The target is the DUF6894 domain-containing protein from Sphingomonadales, and the sequence shown may be one domain of it: MARYNIELRTESRVSETLQVEKADLTELRIEVARFVGDLLKDHANQIWIDEDWRVDVTDQTGLILYVMQITATNSAATAPLRR
The binder is a 94-residue minibinder, and this is its starting sequence: GRSFEELDEEFARALREELERVAERGLDEEAVRRLVRIFDRFLVRRRGFSREEAEEFFEEFLRRLREALEEGEIPSFLITSIKFRLRFRRAASQ

The two are predicted to dock like this:
């Protein structure tokens, strides 16, 4: 088992840093993807307001192992609806 | 029977209802007591967490809630982040 840090950043300045223990980096990556799925499901409108979510996975030395970034863009036609 | 995922969704729903109340009326002693009961019901009694583990989850949740209220907003991701912590805790125990 090894420990990893997971940090979520968004344009709304919501930041979440968690430590997790996982034996397998492939399993860790899959669980992070499932978490992002939950974020999109639970906050479907917010991604259109923030437009950019980033999840970083680092080890205990600070080395970045995985980055997952989700981007949604309003065109000029819908930019006023973002607010 | 219910899976941990289903129990965690019920927990999230109960928390959301209480946070809506807190957003309208503030975080008073009664609100804190209701939150303690929600954490006890879902984490200790239904998920089988030790009292110590449930207290760790609750104290972090409460700290973040107080910070959000000082900033004038409850972050939209507060409930999602606790579901995230519960998901990874279960995986780590495997």
Every structure and every outcome below is computed, not measured, so read each statement about binding as a prediction drawn from models.

The first step makes three substitutions in the starting design, which is the first reference: E5A on helix 1, and F77Y and F88I on helix 4. Predicted affinity is about the same, so the reference stays as it is. The starting design has no reliable modelled pose, so its old contacts can't be read. In the variant, Y77 lies against target L8, T10, S15, L39, H43 and W53 and hydrogen-bonds to D50 and W53. I88 packs against target V20, and A5 has no lasting contact. The contacts don't show why these gains leave the prediction level.

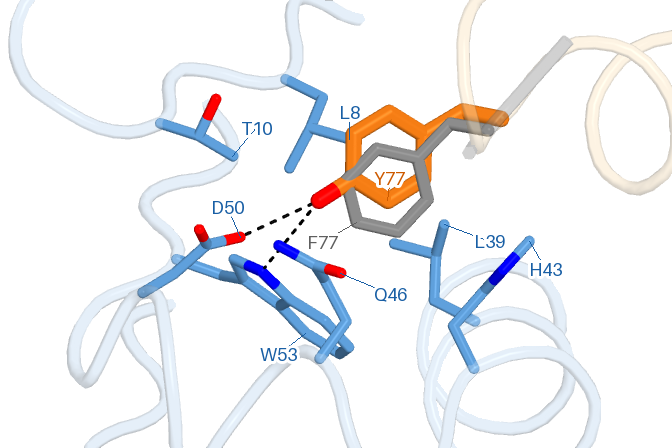
Close-up of F77Y, with the old side chain in gray, the new one in orange and target residues L8, T10, L39, H43, Q46, D50 and W53 in blue. Only one of the repeated predictions is pictured each time, with dashes for its possible hydrogen bonds; the description keeps to bonds found in a majority of the models.

The next step pairs R64H on helix 3 with F84Y on helix 4. Together they are expected to reduce affinity, and neither is kept. Neither the reference nor the variant has a pose firm enough to assign contacts. Tyrosine adds a polar hydroxyl to the ring at 84, and histidine gives up most of arginine's positive charge at 64, but nothing here shows which change matters.

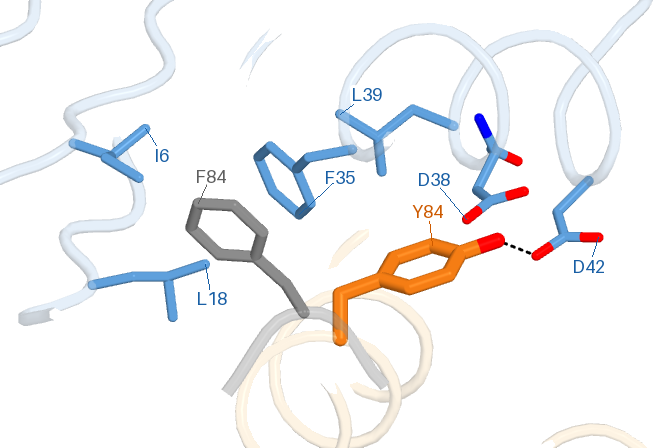
Close-up of F84Y with target residues I6, L18, F35, D38, L39 and D42.

Three substitutions follow on the same reference: R64T on helix 3, with F84R and R85I on helix 4. Predicted affinity is lower, and the reference is unchanged. Charge is removed at 64 and 85 and added at 84, where an aromatic ring is lost. With no dependable pose before or after, the contacts can't say which of the three is responsible.

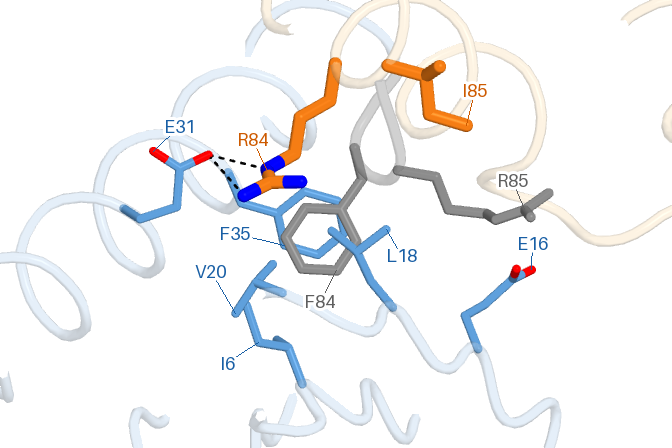
Close-up of F84R and R85I with target residues I6, E16, L18, V20, E31 and F35.

F77Y now returns, this time with F84R; both are on helix 4. The pair is expected to hurt binding, so both are dropped. The first substitution keeps an aromatic ring and adds a hydroxyl, while the second swaps a ring for a long, charged chain. The larger chemical change is at 84, but the poses are too uncertain to assign the loss to it.

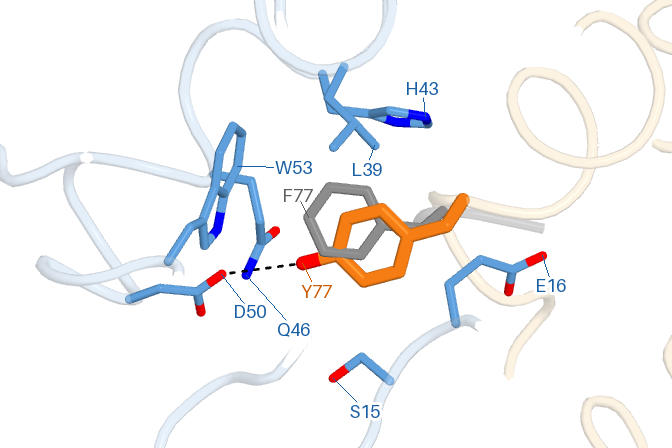
Close-up of F77Y with target residues S15, E16, L39, H43, Q46, D50 and W53.

S76E, near the start of helix 4, is tried alone. It leaves predicted affinity about where it was, and the reference stands. A small polar side chain becomes a longer, negatively charged one. Neither model places residue 76 confidently against the target, so there is no contact to explain the small effect.

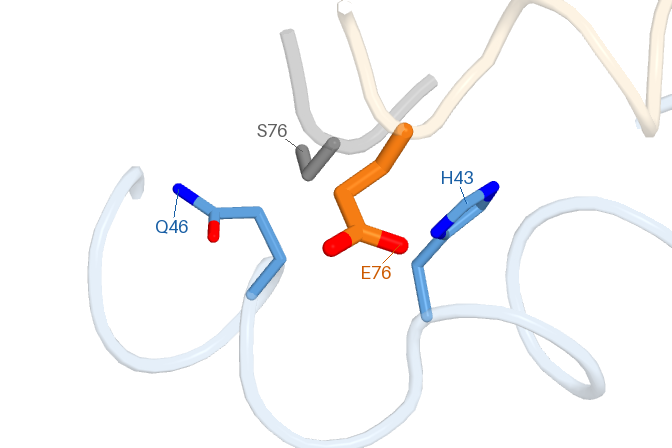
Close-up of S76E with target residues H43 and Q46.

Three helix 4 substitutions come next: F77N, K83N and F84K. As a set they are expected to reduce affinity, and the reference remains. Two aromatic rings become polar or charged side chains, and a positive charge disappears at 83. Losing both rings would plausibly weaken any nonpolar packing, though no trustworthy pose shows what they were touching.

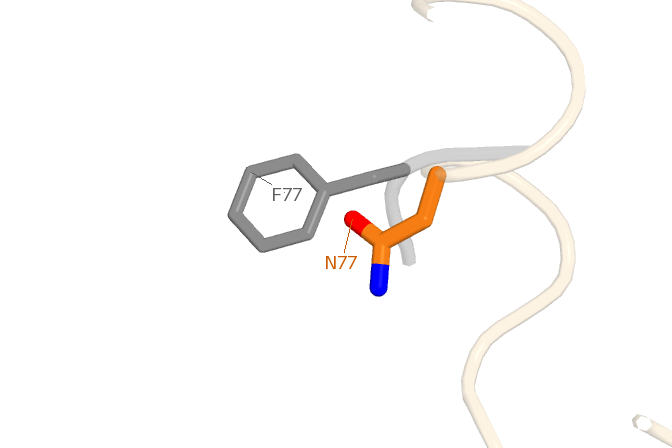
Close-up of F77N, with the old binder laid onto the new pose and no target residue close enough to be drawn.

The following step combines R64L on helix 3 with I74D in the loop before helix 4. Predicted affinity is higher, and the design carrying both becomes the new reference. Its pose can now be read, but these two residues explain little: L64 has no steady contact with the target, and D74 only grazes target I49 and R83. The gain belongs to the pair, and its cause is unclear.

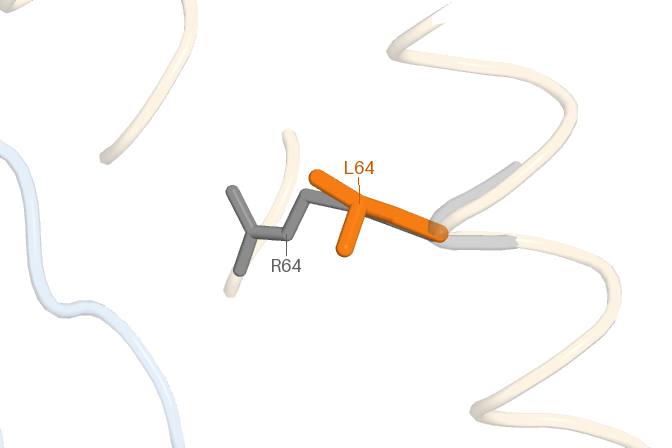
Close-up of R64L, with the old binder laid onto the new pose and no target residue close enough to be drawn.

On that reference, E67D on helix 3 is joined by S81I and R85N on helix 4. The trio is expected to enhance affinity and is carried forward. In the old pose E67 and R85 form salt bridges with target R13 and E16, and S81 touches V14 and E16 while hydrogen-bonding to E16. Afterwards D67 has only a slight contact with R13, N85 hydrogen-bonds to E16 and packs on L18, and I81 still rests on V14 and E16. The larger, nonpolar isoleucine may suit V14 better, but the lost salt bridges leave the gain only partly explained.

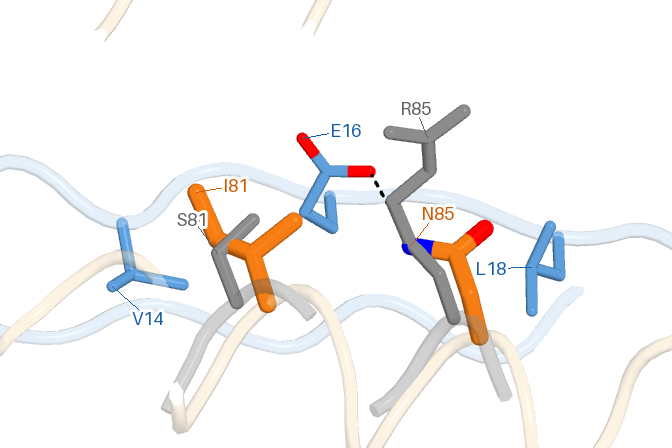
Close-up of S81I and R85N with target residues V14, E16 and L18.

A68V on helix 3 and F84V on helix 4 are tested together. Predicted affinity is much lower, and the reference keeps both original residues. A68 makes only a faint contact with target R13, whereas F84 packs against I6, L8, E16, L18 and F35. The variant has no reliable pose. Valine is much smaller than phenylalanine, so it probably fills this nonpolar site less well, although A68V may contribute to the loss.

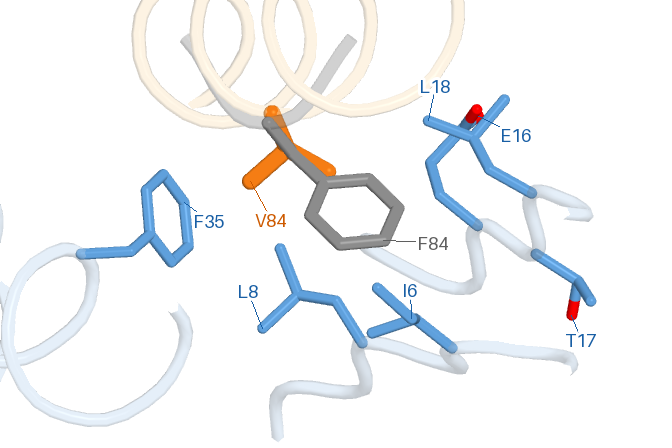
Close-up of F84V, with the variant laid onto the earlier design's pose and target residues I6, L8, E16, T17, L18 and F35.

The next pair is L64R, which restores the starting residue on helix 3, and F88E on helix 4. This step is expected to help, and both substitutions enter the reference. L64 had no steady contact; R64 forms a salt bridge with target E16 and hydrogen-bonds to the backbone of T17. F88 packed on I6, E31, V32 and F35; E88 packs on V20 and E31 and pairs with K22, despite sitting near the like charge of E31. The whole pose also shifts: binder E9 gains a salt bridge with K41, while E71 and E73 lose theirs with R13. The new opposite-charge pairs probably help, but the gain can't be divided between the two substitutions.

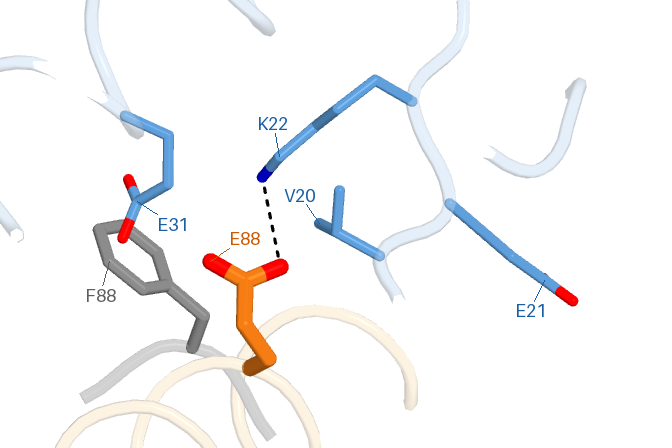
Close-up of F88E, with the old binder laid onto the new pose and target residues V20, E21, K22 and E31.

E9M on helix 1 is now combined with I81T and E88A on helix 4. The combination is expected to reduce affinity greatly, so none of it is kept. M9 loses the salt bridge with target K41, and A88 loses the one with K22. T81 keeps L18 but no longer packs on E16 or F35. Losing two charge pairs and some nonpolar surface is a likely cause, with no way to rank the three.

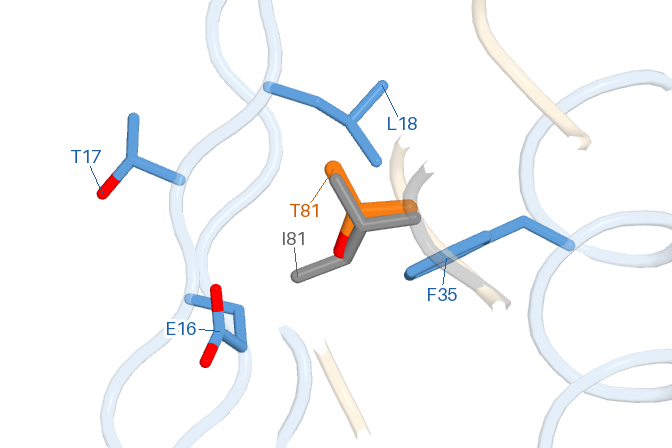
Close-up of I81T with target residues E16, T17, L18 and F35.

Two leucines are introduced together, E73L in the loop and F77L on helix 4. They are expected to hurt badly, and the reference stays put. E73 had packed on target V14 and hydrogen-bonded to its backbone; L73 has no steady contact. F77 had packed on L8, T10, R13, L39, H43 and W53, while L77 reaches only L8 and E16. Leucine can't form that hydrogen bond and lacks the aromatic ring, so either change could plausibly contribute.

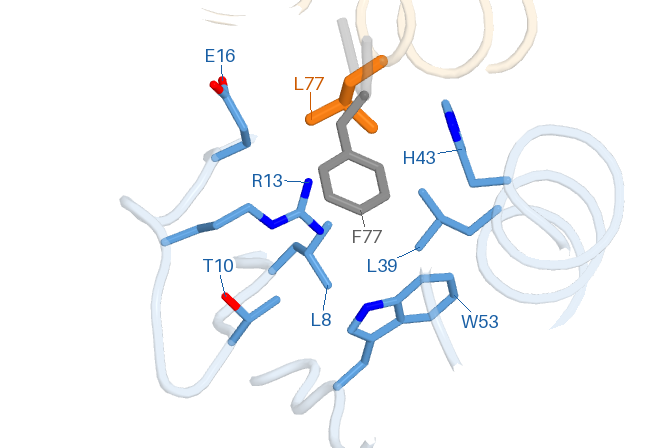
Close-up of F77L with target residues L8, T10, R13, E16, L39, H43 and W53.

D67R, on helix 3, is made alone. Predicted affinity is higher, and R67 joins the reference. The substitution reverses the charge, yet neither D67 nor R67 has a steady contact with the target. Elsewhere in the model, binder I79 gains packing on D42 and H43, while E73 loses its hydrogen bond to the backbone of V14. The effect can be assigned to this substitution, but the contacts don't reveal how it works.

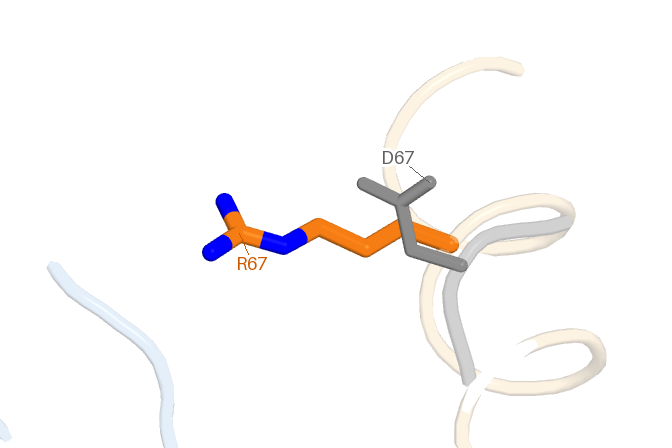
Close-up of D67R, with no target residue close enough to be drawn.

R64E on helix 3 is then tried with F77Y on helix 4. Predicted affinity is far lower, and both are discarded. R64 had paired with target E16 and hydrogen-bonded to the backbone of T17; E64 instead sits near E16 with the same charge, which probably costs binding. Y77 gains a hydrogen bond to D50 and keeps L39 and H43, but loses T10, V14, Q46 and W53. Binder I79 also loses D42 and H43, so the damage isn't confined to one site.

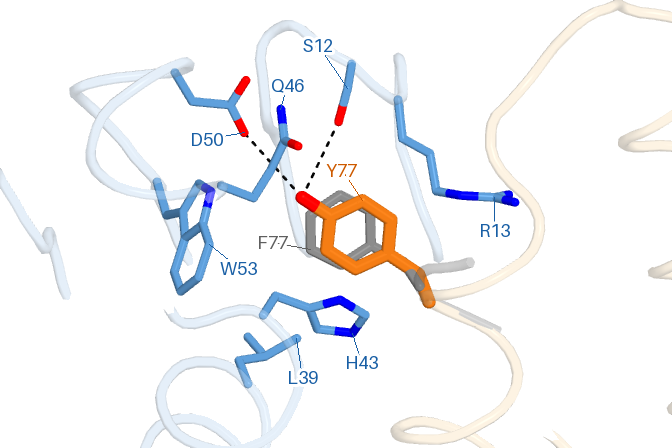
Close-up of F77Y with target residues S12, R13, L39, H43, Q46, D50 and W53.

Three substitutions come together next: E73G in the loop, and F84R and R87F on helix 4. The set is expected to hurt severely, and the reference is retained. G73 barely meets target R13, losing the packing on V14 and the hydrogen bond to the backbone of S15. R84 gains salt bridges with E31 and D38 but gives up I6 and V20, while F87 loses R87's salt bridges with those same two acids. New charge pairs at 84 evidently don't make up for everything lost across the set.

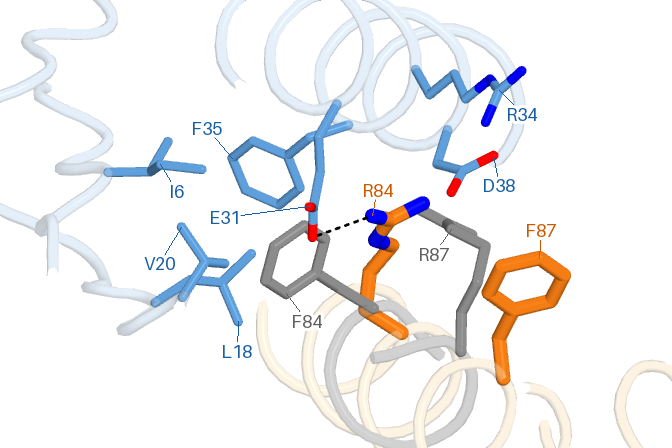
Close-up of F84R and R87F with target residues I6, L18, V20, E31, R34, F35 and D38.

R64M tests the helix 3 position by itself. Predicted affinity is lower, so R64 stays. Methionine is long but uncharged, and it has no steady contact where arginine had a salt bridge with target E16 and a hydrogen bond to the backbone of T17. Losing those polar interactions is the likely reason. Binder I81 also stops packing on F35.

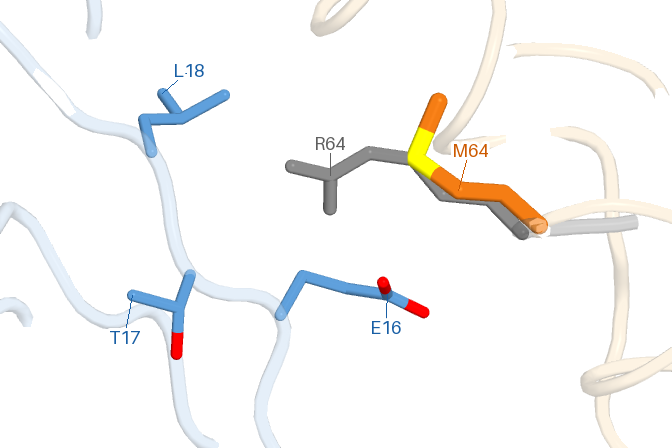
Close-up of R64M with target residues E16, T17 and L18.

R64K on helix 3 is grouped with E73R in the loop and I79V on helix 4. Together they are expected to reduce affinity, and the reference doesn't change. K64 keeps the hydrogen bond to the backbone of target T17 but not the salt bridge with E16. R73 gains a salt bridge with E16, yet loses V14 and the hydrogen bond to the backbone of S15. The smaller V79 no longer reaches D42 or H43. The new charge pair appears not to offset these combined losses.

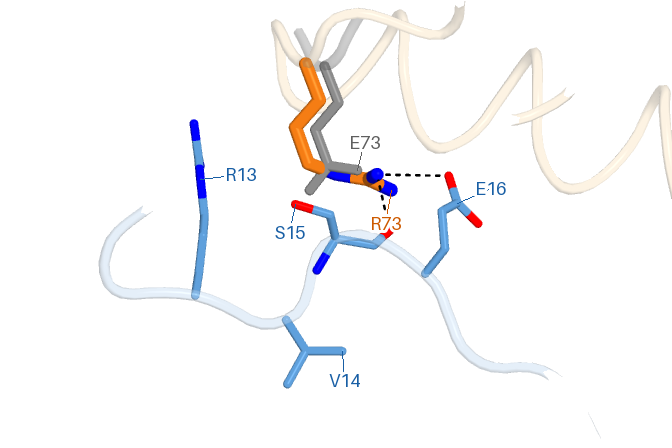
Close-up of E73R with target residues R13, V14, S15 and E16.

E9L on helix 1 is paired with E71D on helix 3. The two are expected to lower affinity by a large margin, and neither is adopted. E9 had a salt bridge with target K41, despite the nearby like charges of D38 and D42; uncharged L9 can't form it and has no steady contact. The slight touch of E71 on R13 also disappears with D71. Losing the K41 pair is the more visible change, but the two substitutions aren't separated.

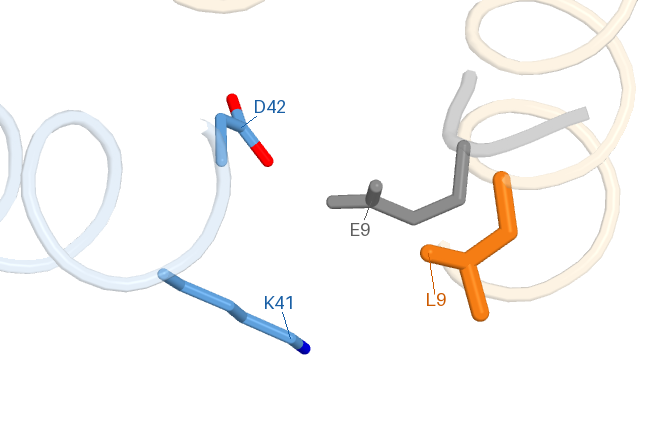
Close-up of E9L with target residues K41 and D42.

The best design overall is the reference set by D67R. It differs from the start by E67R, I74D, S81I, R85N and F88E, its predicted affinity is far higher than the starting design's, and its modelled interface is confident: GRSFEELDEEFARALREELERVAERGLDEEAVRRLVRIFDRFLVRRRGFSREEAEEFFEEFLRRLRRALEEGEDPSFLITIIKFNLRERRAASQ

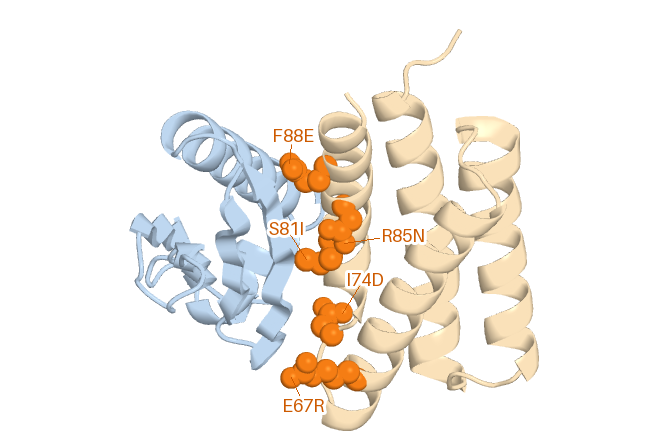
The whole final complex, with the target in pale blue, the binder in pale orange and the side chains that differ from the start as orange spheres.

The predictions favor a binder that lays helix 4 across the target's nonpolar surface and surrounds it with well-placed charges. At 84, they favor phenylalanine against I6, L18, V20 and F35: tyrosine, valine, lysine and arginine all appear in weaker designs, though never alone. At 77, phenylalanine is also the safest choice, facing T10, V14, L39, H43 and W53. Asparagine and leucine accompany losses there, while tyrosine ranges from neutral to strongly unfavorable depending on its partners. Isoleucine seems to suit 81, beside L18 and F35, and 79, beside D42 and H43, but threonine at 81 and valine at 79 were tried only in groups.

Around that core, charge should match the target residue it faces. Arginine at 64 has the clearest support, because methionine alone is predicted to be worse, and E16 and the backbone of T17 offer it partners. Leucine did appear there in an improved design, but before the pose shifted. Glutamate is favored at 9 for K41 and at 88 for K22, and arginine at 87 for E31 and D38, each with the doubt that comes from combined substitutions. At 73, glutamate hydrogen-bonds to the backbone of S15, and leucine, glycine and arginine all accompany losses. Arginine at 67 is favored on its own evidence, without a contact to explain it.

What to avoid, on these predictions, is shrinking or charging the ring at 84, placing a negative charge at 64 beside E16, or trading the charged residues at 9 and 87 for nonpolar ones. A new salt bridge is not enough by itself: at both 73 and 84, one appears in a design that is predicted to bind less well.